User: The target is a prophage protein from Flavobacteriaceae.

Target sequence: MKKTTKNSNPLKIYCDIFGHNYEISKKVTSHVKEYTCKCCKRQLTTNGNGKLTELTPKYQEINAILEKIYARRMVRLQNKTLTSSIY

Starting minibinder: SLLRRARRRFRREYRRLRREIKSEDQQFVLSIMRFIMEVEFENIRDGYTGEARRDLRTLKRMIRKHAKSKSIKRLHREMFNKFLEILAMQ

The two are predicted to dock like this:
Amino acid sequence: MKKTTKNSNPLKIYCDIFGHNYEISKKVTSHVKEYTCKCCKRQLTTNGNGKLTELTPKYQEINAILEKIYARRMVRLQNKTLTSSIY
Amino acid sequence: SLLRRARRRFRREYRRLRREIKSEDQQFVLSIMRFIMEVEFENIRDGYTGEARRDLRTLKRMIRKHAKSKSIKRLHREMFNKFLEILAMQ
Repeated sequence: MKKTTKNSNPLKIYCDIFGHNYEISKKVTSHVKEYTCKCCKRQLTTNGNGKLTELTPKYQEINAILEKIYARRMVRLQNKTLTSSIY
Repeated sequence: SLLRRARRRFRREYRRLRREIKSEDQQFVLSIMRFIMEVEFENIRDGYTGEARRDLRTLKRMIRKHAKSKSIKRLHREMFNKFLEILAMQ
């Protein structure tokens, strides 16, 4: 018989031993993403060298700045395309 | 133009700092500055000067809080002053 239990503390230990199952939890820019482990909820982010690092409060703050600037740029580029298409 | 010369100066200094800086954390700060600077070069070129001013202030706060490298701080100060000069001519 299978045992299905949810143990938040043991999940970090399990994932550290057997590997984490990360999914993208936020697309900050085309190159910078945030990831969350489906099991233990550990969070990572892309750093400046393309490697993954812990999503600390420092990186959360910086990613929020990037996300805002990137999103405005994307809207701006979309508006330029739509204006050209109307003519 | 002044904007094009400022962009060339920034890119040259950025490449130098990419080679010079050993801290992975400070390389991250440098990459963020580059991203924002490149967006602001586009914004000023395209006439989005209000957005450029706001984002340059945001970048200044980020650099003040997170940059430890004297070389990053020096490059930022130089470019910030160049942007203010260019925007004042608008």

Reply: All structures and binding effects described here are computed predictions, not laboratory measurements.

User: What does E42L do to the binder?

Reply: This mutant scores far below the starting design. The binder's E42 forms a salt bridge with the target's R73, and with leucine there, the binder cannot be placed reliably. Losing the charge pair is the likely cause.

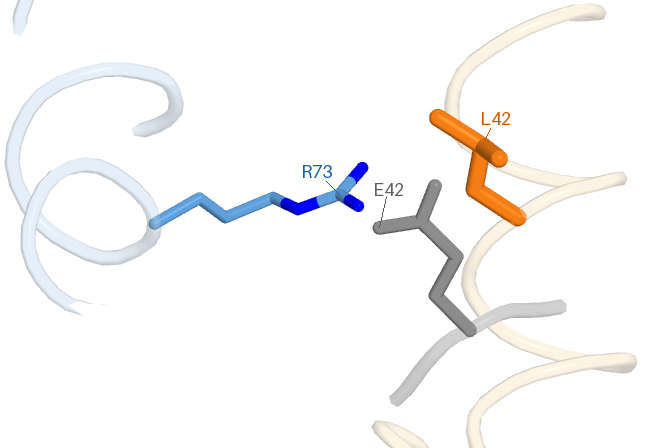
E42L beside target R73, with the old side chain in gray, the new one in orange and the target in blue. The close-ups each come from a single predicted structure, whose polar contacts are dashed; some don't hold up in repeat predictions, and the text doesn't count them.

User: What about N43S with T49Y?

Reply: The pair scores above the start and becomes the parent, the best design so far and the base for further substitutions. Serine keeps asparagine's hydrogen bond to target R76, position 49 has no stable target contact either way, and binder V39 loses contact with target R73. These contacts do not explain the gain.

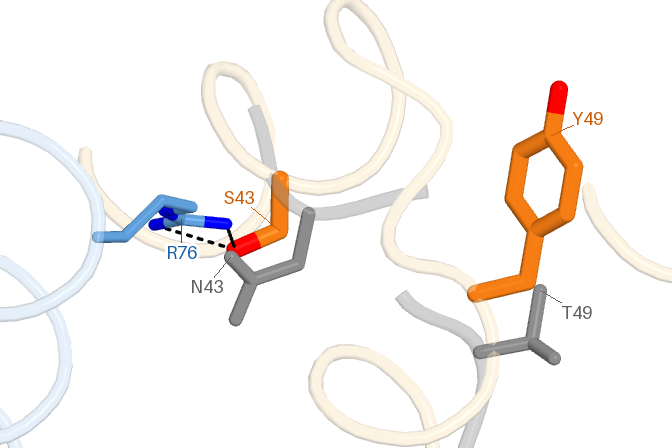
N43S and T49Y, shown with target R76.

User: How do D25Q and T58W fare?

Reply: They score below the parent. Binder D25 has a salt bridge to target K58 and a hydrogen bond to target Y59, whereas glutamine only grazes K58. Tryptophan keeps threonine's contact with target I65 and also reaches K68. Either the lost charge or the added bulk could be responsible.

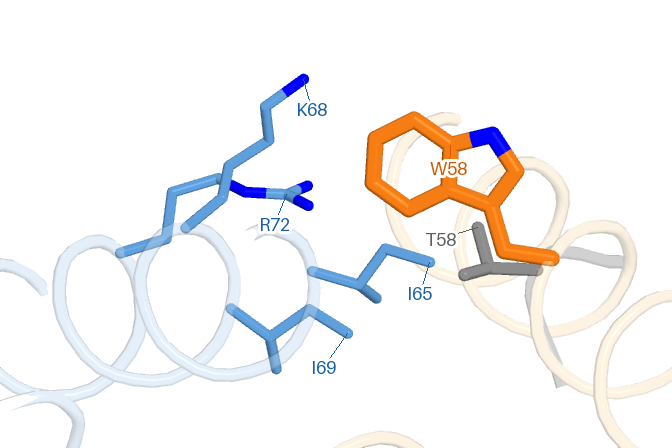
T58W with target I65, K68, I69 and R72.

User: And E42L together with E51G?

Reply: That mutant scores far below the parent, in which binder E42 pairs with target R73 and R76, and binder E51 with target R72 and R76. Without these acids the binder shifts: leucine lies against target L77 and T81, and glycine hardly meets R73. Binder E40 picks up a salt bridge to target R73, apparently too little to compensate.

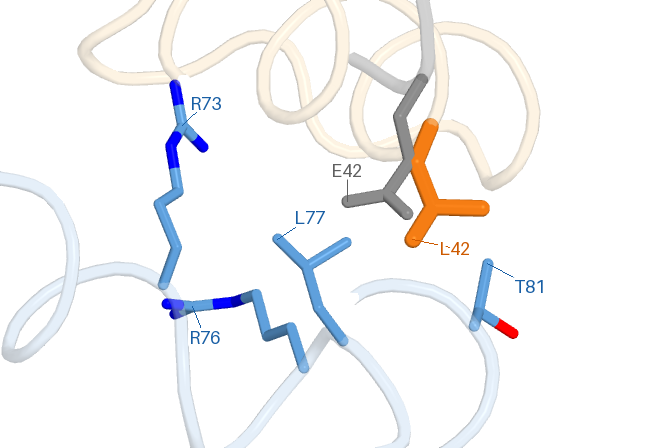
E42L with target R73, R76, L77 and T81.

User: What happens with E42K and Y48F?

Reply: Together they score far below the parent. Lysine still touches target R73, but puts a positive charge beside it in place of a salt bridge. Phenylalanine rests on target R76 as tyrosine does, so the charge reversal is the likelier cause.

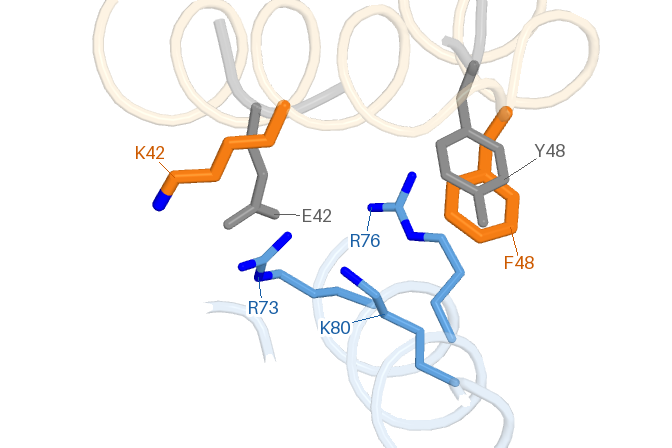
E42K and Y48F with target R73, R76 and K80.

User: How does R18N compare?

Reply: It scores about level with the parent, which is retained. R18, on the binder's first helix, only brushes target N49, and asparagine makes no lasting contact, so there seems to be little to lose.

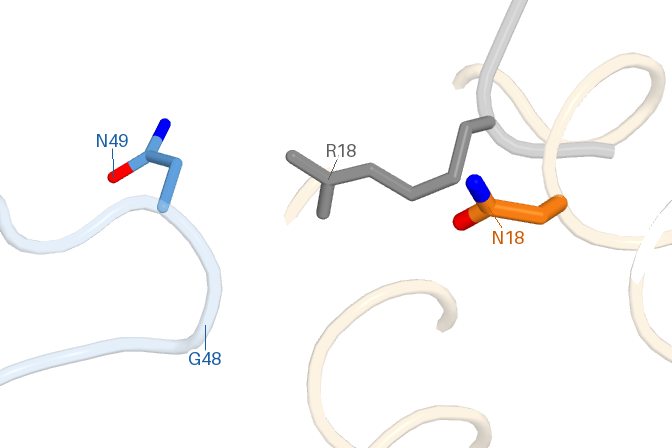
R18N near target G48 and N49.

User: What about D25A with I36M?

Reply: This combination scores below the parent. Alanine gives up the salt bridge to target K58 and the hydrogen bond to Y59. Methionine keeps isoleucine's contact with target I69 and adds I65, while binder D55 loses its contact with I69. Either substitution may contribute to the drop.

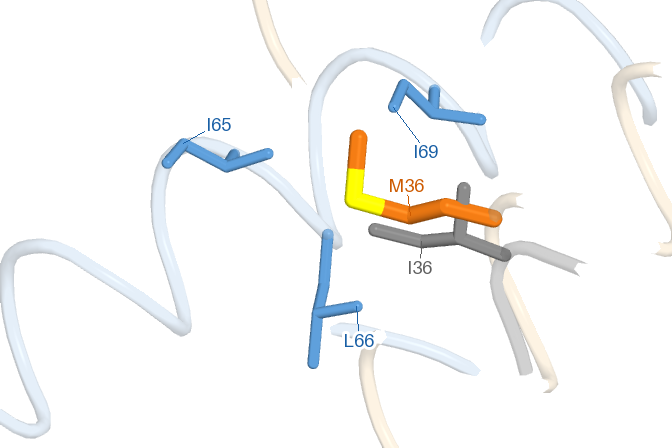
I36M with target I65, L66 and I69.

User: And D25W with H66D?

Reply: The mutant scores roughly even with the parent and is not carried forward. Tryptophan trades aspartate's polar bonds for packing against target K58, Y59 and I62. Binder position 66, previously resting on K58 and I62, now forms the salt bridge to K58. Moving the acid may offset its loss at binder position 25, as may the new packing.

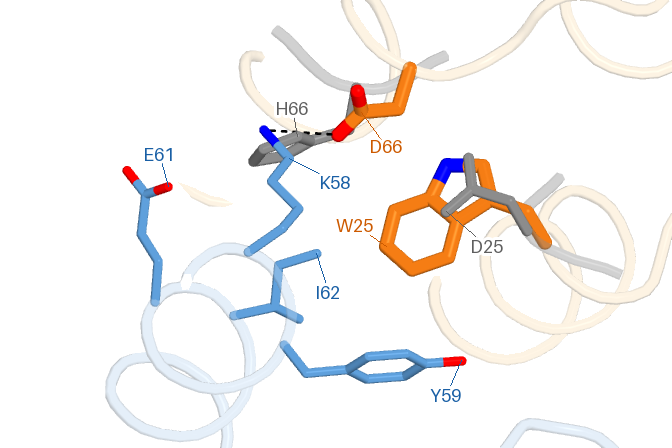
D25W and H66D with target K58, Y59, E61 and I62.

User: What do F28L and R54K do?

Reply: They score about the same as the parent, so neither is kept. Binder F28 contacts target N47, G48, Y59 and I62, while leucine reaches only Y59. Lysine, like arginine, leaves a positive charge near target R72. The contacts do not show why reduced packing is tolerated.

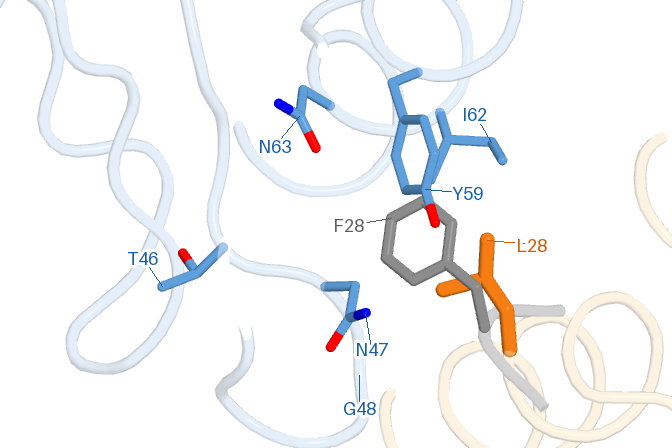
F28L with target T46, N47, G48, Y59, I62 and N63.

User: How does Y48H fare?

Reply: It scores on a par with the parent, which stays. In this binder loop, histidine lies against target R76 just as tyrosine does, suggesting that either flat ring can serve.

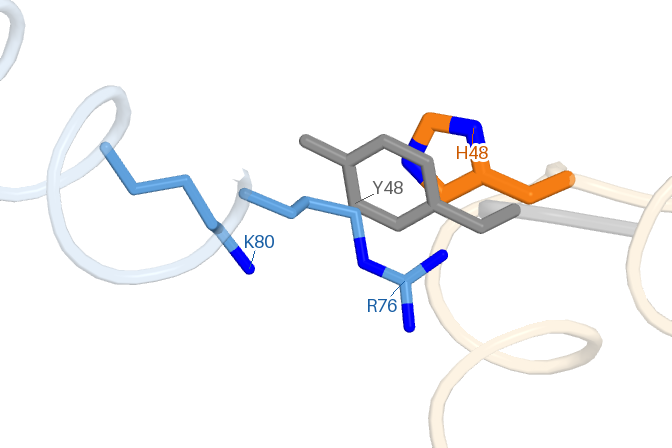
Y48H with target R76 and K80.

User: What about Q27L and H66W?

Reply: The pair scores about level, leaving the parent unchanged. Binder position 27 makes no consistent target contact with either side chain. Tryptophan keeps histidine's contacts with target K58 and I62 and adds E61, but binder K65 stops packing against E61, so the exchange may be an even one.

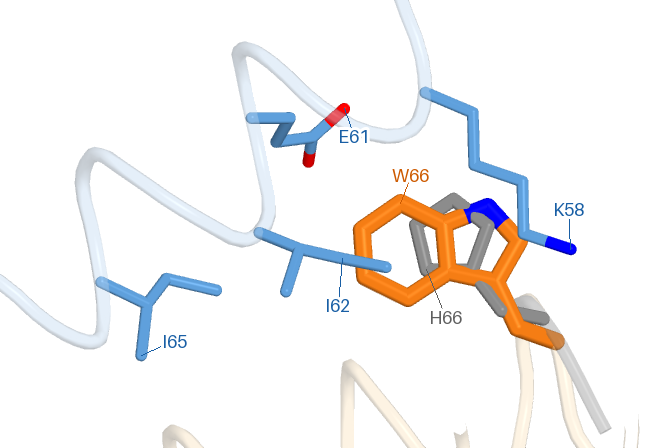
H66W with target K58, E61, I62 and I65.

User: And I36Y?

Reply: This substitution scores below the parent. Isoleucine, on the binder's second helix, sits against target I69, and tyrosine touches both I65 and I69. Methionine has the same extra reach in a mutant that also falls short, so this hydrophobic surface may prefer a compact, branched side chain.

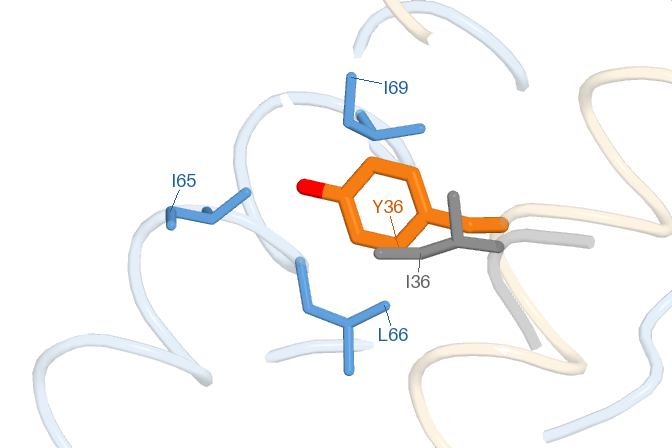
I36Y with target I65, L66 and I69.

User: What does R54P do?

Reply: It scores far below the parent. Proline removes a positive charge near target R72 and makes no stable contact itself, but binder E51 loses its salt bridge and packing with R72. Lacking a backbone amide hydrogen, proline probably distorts the binder's third helix, which carries E51.

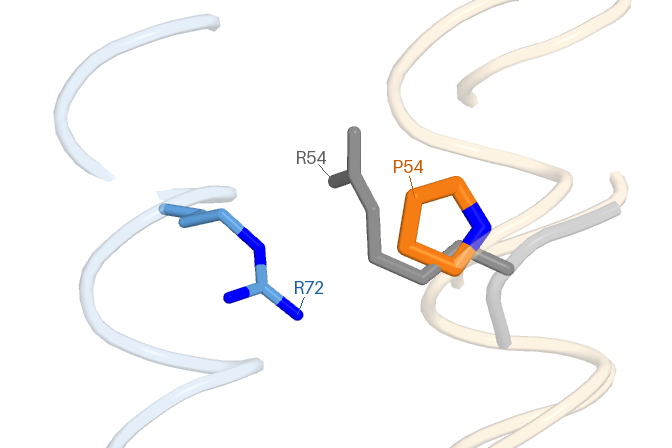
R54P near target R72.

User: How do E42R and E51R compare?

Reply: This mutant scores far below the parent. The two glutamates between them pair with target R72, R73 and R76, and with both turned to arginine, no reliable binding arrangement emerges. Repulsion from that positive patch is the likely reason.

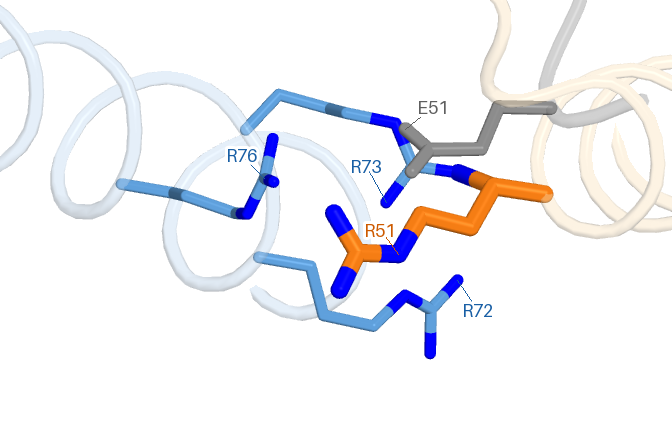
E51R with target R72, R73 and R76.

User: What about F28Y with I32V?

Reply: The pair scores above the parent, and both substitutions are carried forward. Tyrosine keeps the ring's contacts with target N47, G48 and Y59, loses I62 and gains a hydrogen bond to N63. Valine touches target I62 and L66, as isoleucine does. The new hydrogen bond plausibly helps, though its effect cannot be separated from that of the smaller neighbor.

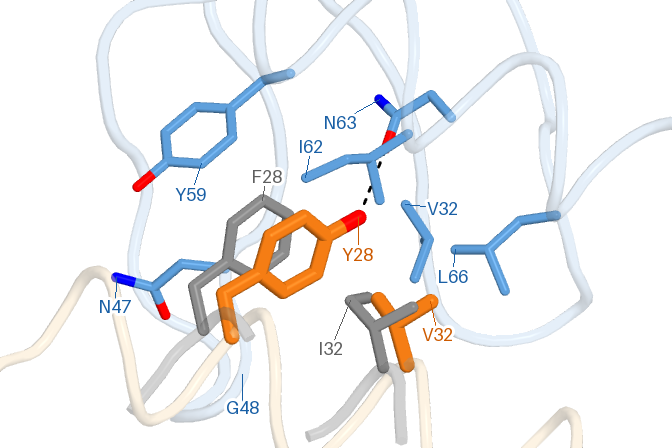
Binder substitutions F28Y and I32V with the target's V32, N47, G48, Y59, I62, N63 and L66.

User: And V32A on the binder?

Reply: It scores above its parent and replaces it. Alanine keeps the contact with target L66 but loses I62. Binder Y28 gains packing and a hydrogen bond with target T45, and binder Y14 gains a hydrogen bond to target N49. Hydrogen bonds from binder R18 to target N49 and from binder D25 to target Y59 disappear. A smaller side chain may give Y28, one helical turn away, room to settle.

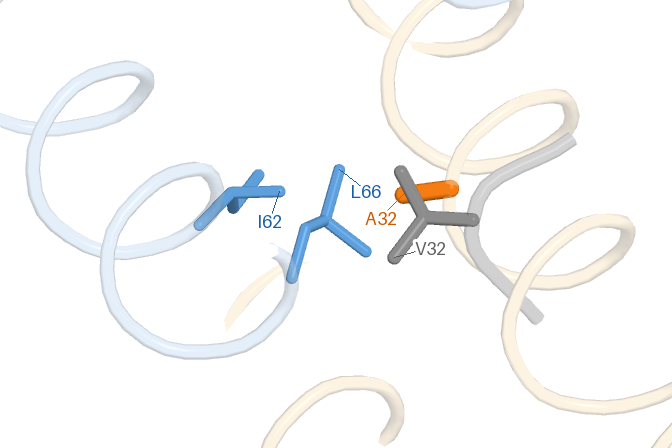
V32A with target I62 and L66.

User: Which design is best overall?

Reply: The one carrying F28Y, I32A, N43S and T49Y relative to the start. It scores far above the starting design, and its interface is predicted with confidence.

Final sequence: SLLRRARRRFRREYRRLRREIKSEDQQYVLSAMRFIMEVEFESIRDGYYGEARRDLRTLKRMIRKHAKSKSIKRLHREMFNKFLEILAMQ

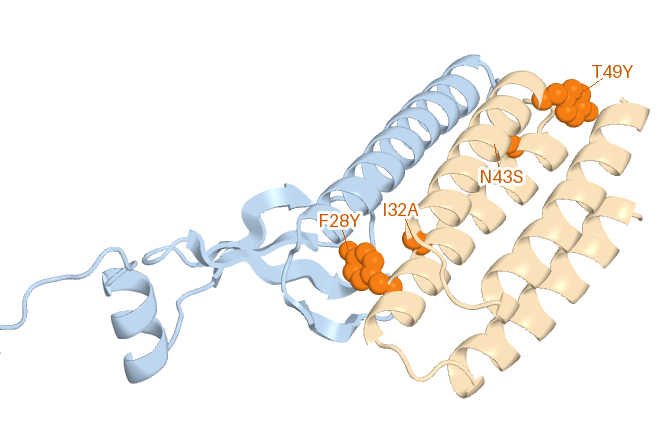
The whole final complex, with the target in pale blue, the binder in pale orange and side chains that differ from the start as orange spheres.

User: What does this target want from a binder?

Reply: The predictions favor acids facing the target's R72, R73, R76 and K80, supplied by binder E42, D46, E51 and D55. The evidence is clearest for E42, the only one substituted alone. Binder S43 adds a hydrogen bond to target R76, and a tyrosine or histidine ring at binder position 48 rests against it. An acid near target K58 also seems useful, from binder position 25 or perhaps 66.

Between these charged ends, the target's I62, I65, L66, I69 and Y70 meet nonpolar binder residues, including F35, I36, V39 and M62, though of these only I36 is varied. The predictions favor tyrosine at binder position 28, hydrogen bonding to target T45 and N63, together with a small alanine at binder position 32.

On the binder, they disfavor leucine or a positive charge at 42, tyrosine and possibly methionine at 36, proline within the helix at 54, and probably any substitution that leaves target K58 without an acidic partner.